Editing a nanobody against nucleoside diphosphate kinase regulator

The target, nucleoside diphosphate kinase regulator from Gammaproteobacteria: MNLEPEIFICETDYDQLNSFLSRQASNQDIHLLMAELDRAEIIPTNEMPDNVVRMYSEVTFTVSTTGKTFSAQLVYPNEVSSRDTISILSPVGSALLGLSVGQSIEWPLSIDRRTLVKIENVNNSHIDK

The starting nanobody, numbered sequentially along its chain: QVQLVESGGGSVQAGGSLRLSCAASGNIRDFYAIGWFRQGPGKEREGVASINNFLGMLYYTDSVKGRFTISQDNAKNTIYLQMNSLKPEDTAMYFCAGTRDDDADELDPDDYAYWGRGTQVTVSS

The two are predicted to dock like this:
């Protein structure tokens, strides 16, 4: 019943994401990410909790409809590599940003099907403060 | 009721290139995954390349990595397979397929329910 859970975005990510979005072509689907940035609580980067998804977080999450668990690093689209990366512009990538371990968010699988994405783990140890 | 129609197959010498197209009658974004499969002479059908629409990830079987590129044009409701550096071993009937099963393995043909009729690719030495 928490369809729009509280999300936290550090100032560094907020600035970089806005710069990235300002450069996107008008035909890119950025509306979900823009809406999340608009509702997020923006906090100083040095005050970000270790358990919150940031850009470049290594995130483990579960999709409730299948029970499948995935692990990947959240990146900008030009940084997507073979495996183990998820673009911030992908449906699941947009959903993850700013969530904490243990939180879930309802997200579309397709036009007529929805699922819950639950954050199981976040590893931010490789990210500079 | 979604129909998938492949085109672009043909004969080419080894080292050559071909581009396959798959047009869908329904919205390809409604599939959890959509991709290309092939069946060579005397072989079982195998996954080649696919797109997972939910994760935004691309999947390739090892034998085609670096040579084949899958892409999607949502405006034309079409997926493509660019096949470069073709080898005789790539000779097969190529199929476009989609699945709405979010429990699917992206390269397992048994997890796909929507299939095209196929287009033949023949690579001669």
């Amino acid at each position: 019943m928490n369809l729009e859970p509280e999300i936290f975005i550090c100032e560094t990510d907020y600035d970089q994401l806005n710069s990235f979005l300002s450069r996107q072509a008008s035909n890119q689907d950025i509306h979900l990410l823009m809406a999340e940035l608009d509702r997020a609580e923006i906090i100083p980067t040095n005050e970000m909790p270790d358990n919150v998804v940031r850009m470049y977080s290594e995130v483990t999450f579960t999709v409730s409809t299948t029970g499948k668990t995935f692990s990947a690093q959240l990146v900008y689209p030009n940084e997507v590599s073979s495996r183990d990366t998820i673009s911030i512009l992908s449906p699941v990538g947009s959903a993850l940003l700013g969530l904490s371990v243990g939180q879930s968010i309802e997200w579309p699988l397709s036009i007529d099907r929805r699922t819950l994405v639950k954050i199981e783990n976040v590893n931010n140890s490789h990210i500079d403060k | 009721q979604v129909q998938l129609v492949e085109s672009g197959g043909g004969s080419v010498q080894a080292g050559g290139s071909l581009r396959l197209s798959c047009a869908a009658s329904g919205n390809i974004r409604d599939f959890y995954a959509i991709g290309w499969f092939r069946q060579g002479p005397g072989k079982e059908r195998e996954g080649v390349a696919s797109i997972n629409n939910f994760l935004g990830m691309l999947y390739y079987t090892d034998s085609v990595k670096g040579r084949f590129t899958i892409s999607q044009d949502n405006a034309k409701n079409t997926i493509y397979l660019q096949m470069n550096s073709l080898k005789p071993e790539d000779t097969a009937m190529y199929f476009c397929a989609g699945t709405r099963d979010d429990d699917a393995d992206e390269l397992d043909p048994d997890d796909y329910a929507y299939w095209g009729r196929g287009t033949q690719v023949t690579v001669s030495s």

Every structure and every effect on binding here was a computer prediction, not a measurement.

Step 1. The edits were F to G at position 54, in CDR2, and R to K at position 100, in CDR3. F54 had packed against target V63, V92, L109 and T115, while R100's backbone hydrogen-bonded to target R113. The variant was predicted to match the incumbent, the starting design, which stayed. In a shifted pose, K100 had no stable contact, but G54's backbone bonded to target W107 and binder L55 reached target V63 and W107, perhaps offsetting the losses.

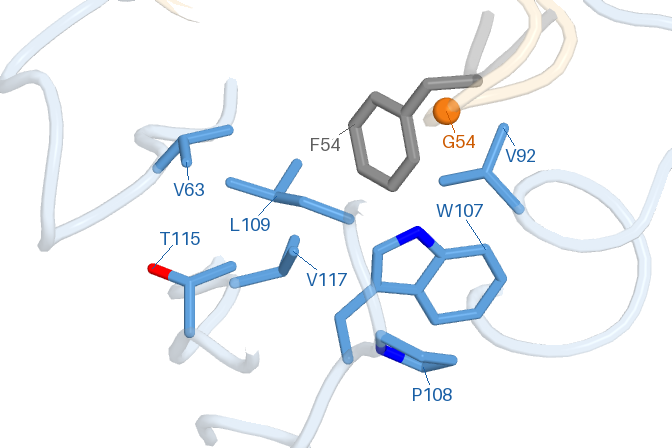
F to G at position 54 near target V63, V92, W107 and L109, with the old side chain gray, the new one orange and target residues blue. The close-ups each come from a single predicted structure, whose polar contacts are dashed; the text counts only contacts that most of the models share.

Step 2. G became S at position 56, where the CDR2 glycine had grazed target S90. The variant was expected to bind more weakly than the incumbent and was dropped. It could not be placed reliably; the loop may have needed glycine's small size or backbone freedom.

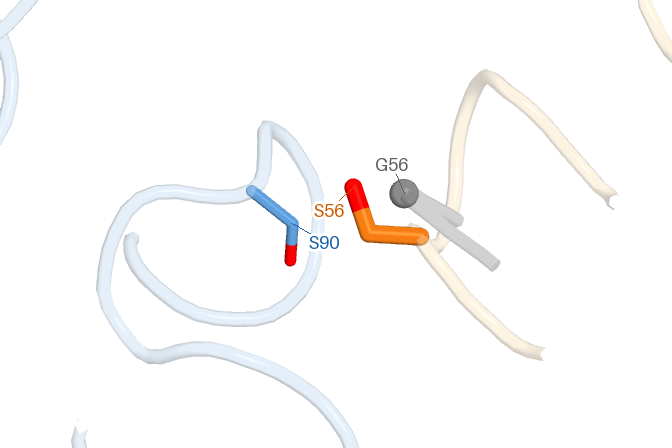
G to S at position 56, beside target S90.

Step 3. R became P at position 29, in CDR1, where arginine had only brushed target P91. The edit seemed to diminish predicted affinity and was not kept. The binding geometry was uncertain, and so faint a contact explained little, though proline may have constrained the loop.

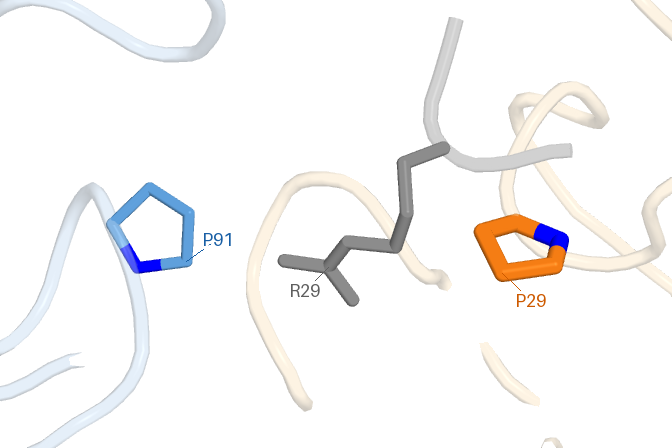
R to P at position 29, beside target P91.

Step 4. F became M at position 54, putting a flexible hydrophobic chain in place of the ring against target V63, V92 and L109. Modelled binding held about steady, and the incumbent stayed. No dependable pose emerged, so the tie only hinted that the ring was dispensable.

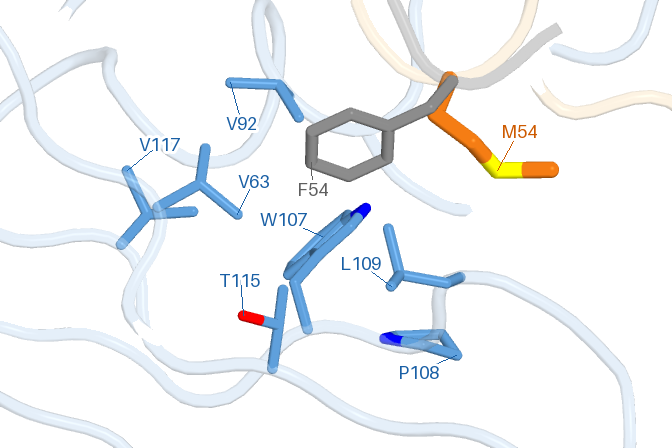
M in place of F at position 54, near target V63, V92 and L109.

Step 5. L became M at position 55, where the CDR2 leucine had rested on target F61 and F70, both in strands. This binder was predicted to underperform the incumbent and was set aside. Its placement was unclear; those rings may have preferred a firmer shape than methionine's flexible chain.

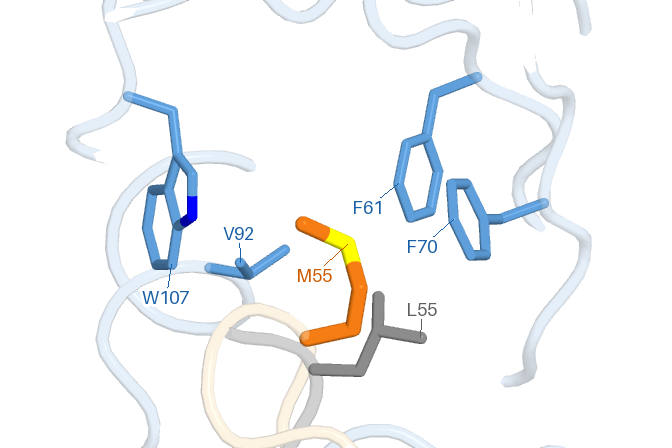
L to M at position 55, near target F61 and F70.

Step 6. The edits were F to D at position 54 and R to E at position 100, putting acids at the hydrophobic contact around target L109 and the backbone contact with target R113. The pair was expected to bind more weakly than the incumbent and was discarded. With two edits and no trustworthy pose, neither could be blamed alone.

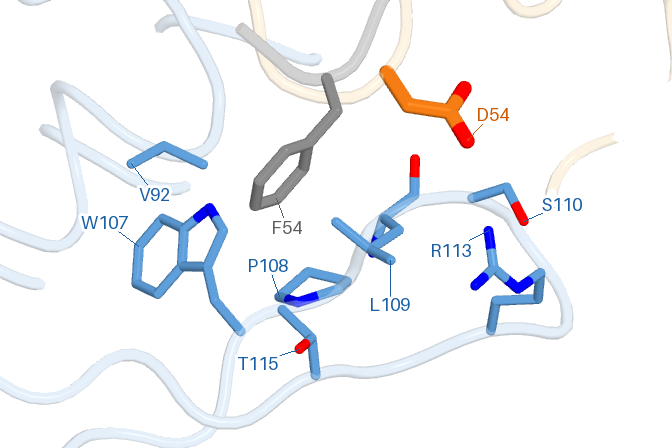
F to D at position 54, near target V92, L109 and R113.

Step 7. M became W at position 57, in CDR2, where methionine had just skimmed target D84, T85 and I86. The edit seemed to enhance predicted affinity greatly, and the variant became the incumbent. W57 packed against target F70, R83 and I86 and hydrogen-bonded to the backbone of target T85. Tryptophan probably suited this underused surface by combining a broad face with a ring NH donor.

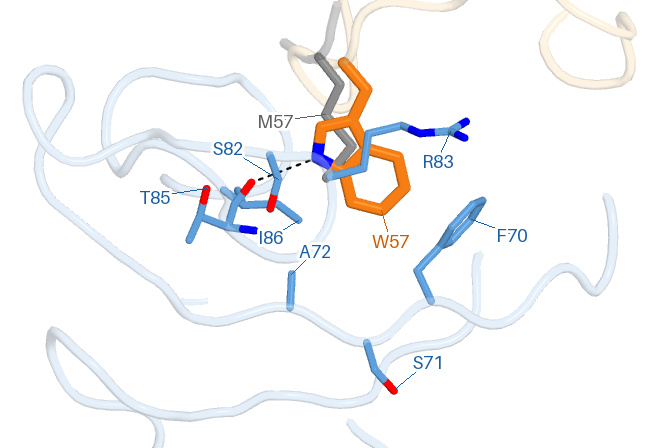
M to W at position 57, among target F70, R83, T85 and I86.

Step 8. W became E at position 57, replacing the ring that lay on target F70, R83 and I86 and bonded to target T85. Modelled binding dropped sharply, so W57 stayed. No reliable pose was found. Despite the positive target R83 nearby, an acid apparently could not replace the ring's packing and hydrogen bond.

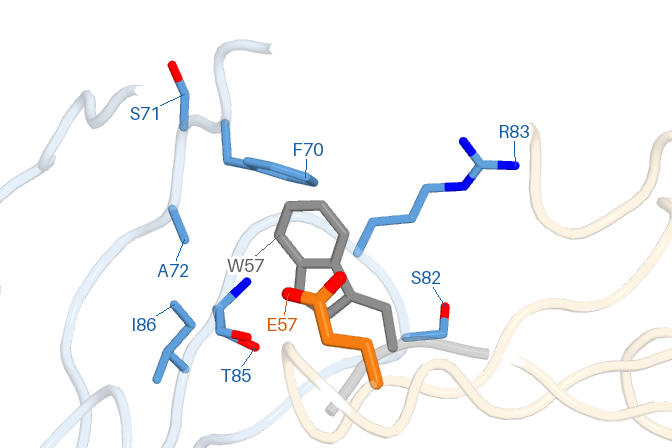
W to E at position 57, near target F70, R83 and T85.

Step 9. The edits were W to F at position 57 and D to L at position 102. W57 had held the patch around target F70. D102, in CDR3, had hydrogen-bonded to target T65, packed on target T66 and L109, and formed a salt bridge with target R113. The variant was predicted to fall far short of the incumbent and was dropped. Its pose was uncertain. Both edits removed hydrogen-bonding groups, and either could have mattered.

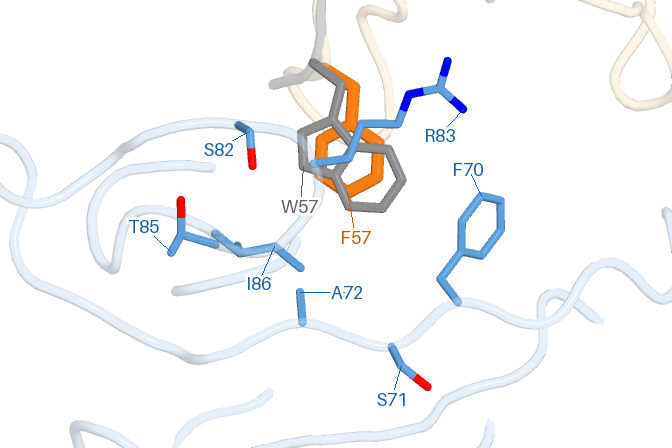
W to F at position 57, near target F70, T85 and I86.

Step 10. The edits were F to H at position 54 and Y to R at position 59, both in CDR2. F54 had lain among target V63, P91, V92, L109 and T115, with a backbone bond to V92, and Y59 had leaned on target R83. The pair was expected to bind about as tightly as the incumbent, which stayed. In a different pose, H54 touched target L109 and bonded to the backbone of target P108, while R59 packed on target F70 and D84. The new contacts may have balanced the old.

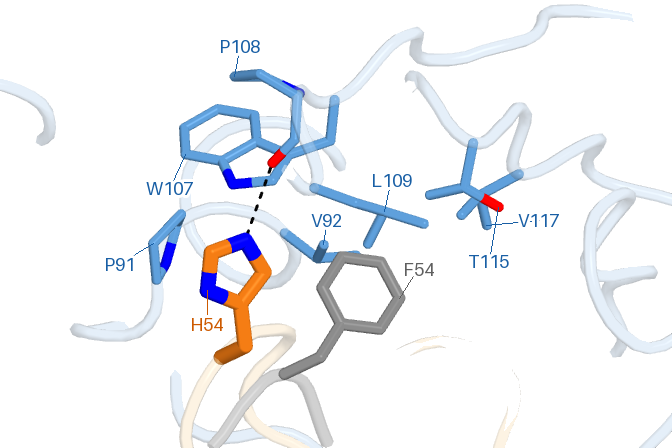
F to H at position 54, near target V92, P108 and L109.

Step 11. L became W at position 55, enlarging the side chain against target F61 and F70. The edit seemed to diminish predicted affinity severely and was not kept. There was no convincing pose to inspect, but the double ring may have been too bulky here.

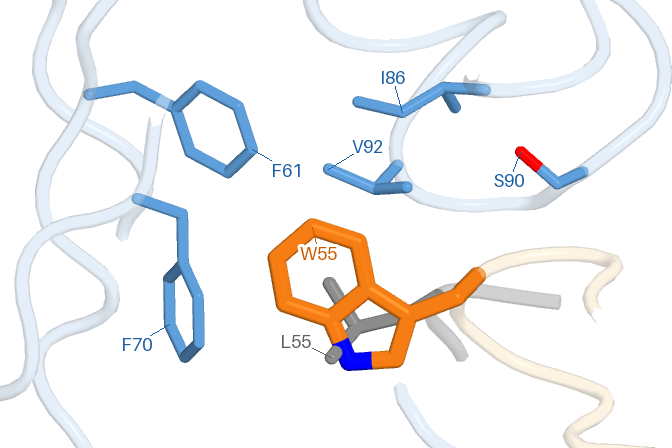
L to W at position 55, near target F61, F70 and V92.

Step 12. D became G at position 103, in CDR3, where the incumbent's aspartate had packed on target T66. Modelled binding held roughly level, and D103 stayed. G103 only grazed target S64, T66 and K68, while binder D102 traded its salt bridge with target R113 for a hydrogen bond to target T115. The side chain at 103 apparently contributed little that could not be made up elsewhere.

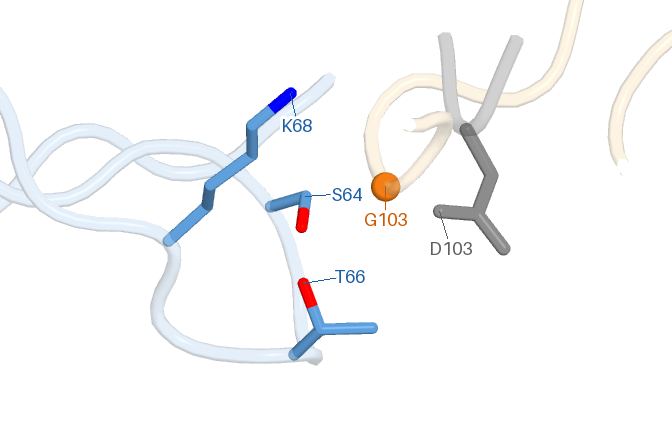
D to G at position 103, beside target S64, T66 and K68.

Step 13. The edits were Y to R at position 59, which had touched target R83, and D to G at position 102, which had engaged target T65, T66, L109 and R113. This binder was predicted to underperform the incumbent by a wide margin and was discarded. It could not be positioned with confidence. R59 had been tolerated in step 10, casting suspicion on G102, though its partner edit there was different.

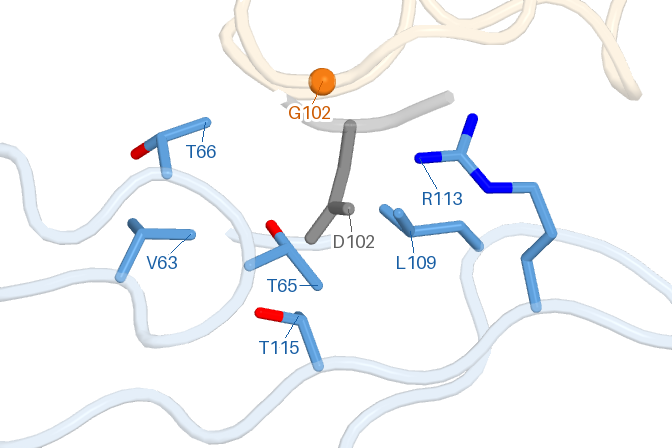
D to G at position 102, near target T65, T66 and R113.

Step 14. The edits were Y to L at position 59 and D to S at position 102, again altering the contacts with target R83 and around target T65. The variant was expected to bind far more weakly than the incumbent and was dropped. L59 still packed on target R83, but S102 merely brushed target T66 and K68, and binder Y32 left target L109. Looser CDR3 contact was a plausible cause, although neither edit was isolated.

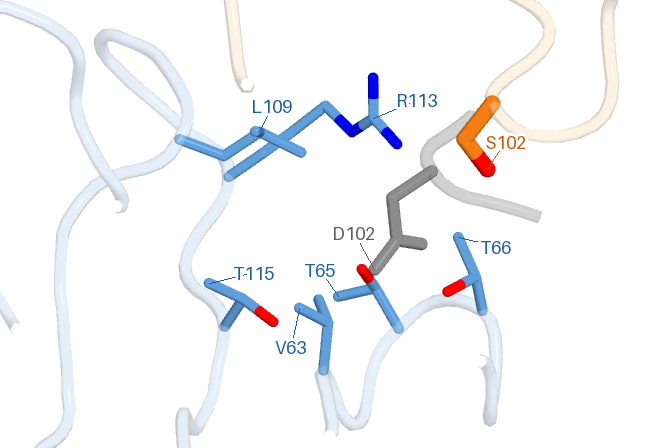
D to S at position 102, near target T65, T66 and L109.

Step 15. F became D at position 54, this time alone, replacing the ring among target V63, P91, V92, L109 and T115. The edit seemed to enhance predicted affinity, and the variant became the incumbent. D54 kept the backbone bond to target V92 and the packing on L109, and added a salt bridge with target R113. Binder D30 gained hydrogen bonds to target S110 and R113, though it sat near the like-charged target D112. Pairing with the arginine probably outweighed the lost packing. Step 6 had included E100 and lacked W57, and either difference could explain the contrast.

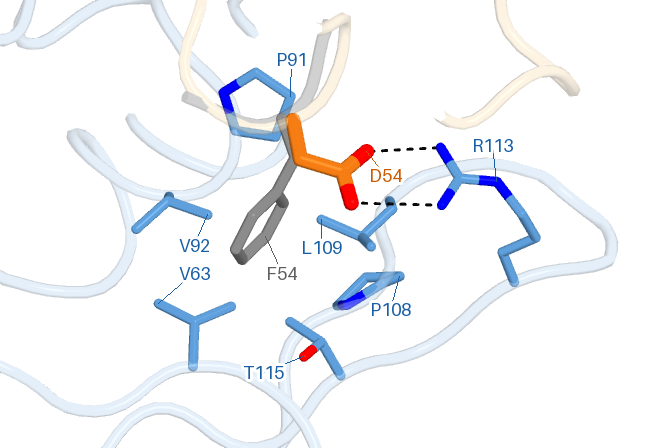
F to D at position 54, among target V92, L109 and R113.

Step 16. The edits were L to F at position 55 and D to T at position 102. In the incumbent, L55 had packed on target F61, F70 and V92, and D102 had made only a backbone hydrogen bond to target K68. Modelled binding rose, and both edits were carried forward. F55 extended the packing to target V63 and I86, while T102 nestled against the helical target T65 and T66 and bonded to T65's backbone. A single rigid ring may have fitted where tryptophan had not, and with D54 pairing with target R113, position 102 may not have needed a charge. The credit could not be divided.

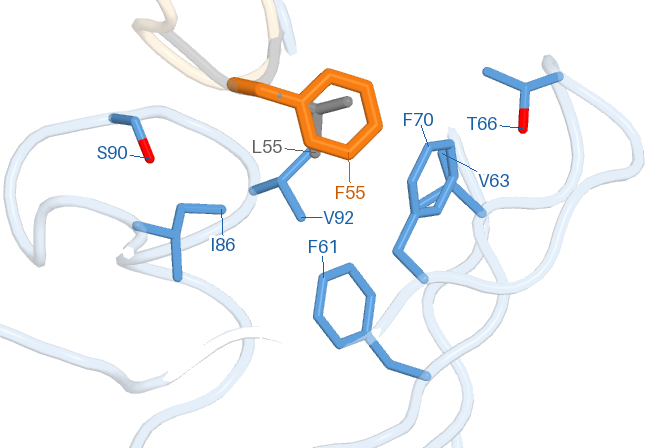
L to F at position 55, among target F61, V63, F70, I86 and V92.

Step 17. W became D at position 57, where the ring had covered target F70 and R83 and bonded to the backbone of target T85. This binder was predicted to fall well behind the incumbent, so W57 stayed. No credible pose emerged. Like glutamate, aspartate probably lacked the surface and the donor that this site favored.

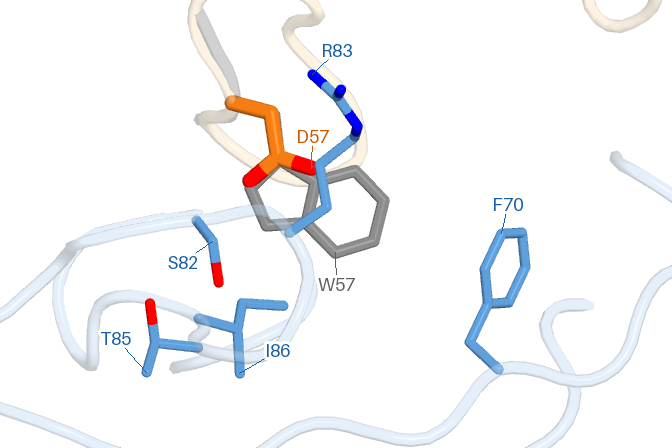
W to D at position 57, laid onto the earlier design's pose near target F70, R83 and T85.

The best design came from step 16 and carried D54, F55, W57 and T102. Its interface was modelled with confidence, and it was predicted to bind far better than the start.

Its sequence: QVQLVESGGGSVQAGGSLRLSCAASGNIRDFYAIGWFRQGPGKEREGVASINNDFGWLYYTDSVKGRFTISQDNAKNTIYLQMNSLKPEDTAMYFCAGTRDTDADELDPDDYAYWGRGTQVTVSS

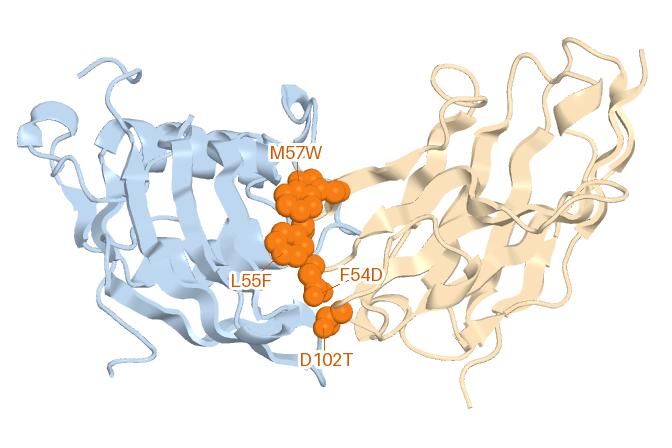
The whole final complex, with the target pale blue, the binder pale orange and side chains that differ from the start as orange spheres.

The predictions favored an interface centered on the binder's CDR2. Position 57 wanted tryptophan, packing on target F70 and R83 and bonding to the backbone of T85. Position 54 accepted several residues but did best with aspartate facing target R113. Phenylalanine at 55 covered the hydrophobic patch around target F61 and F70, and threonine at 102 offered a small polar fit to target T65 and T66, though these were favored only as a pair. Binder R29, D30, Y32, Y59 and D103 supplied supporting contacts.

The predictions argued against acids at 57, methionine or tryptophan at 55, serine at 56 and proline at 29. Leucine, glycine and serine at 102 also fared badly, but always alongside another edit, so they remained suspects only.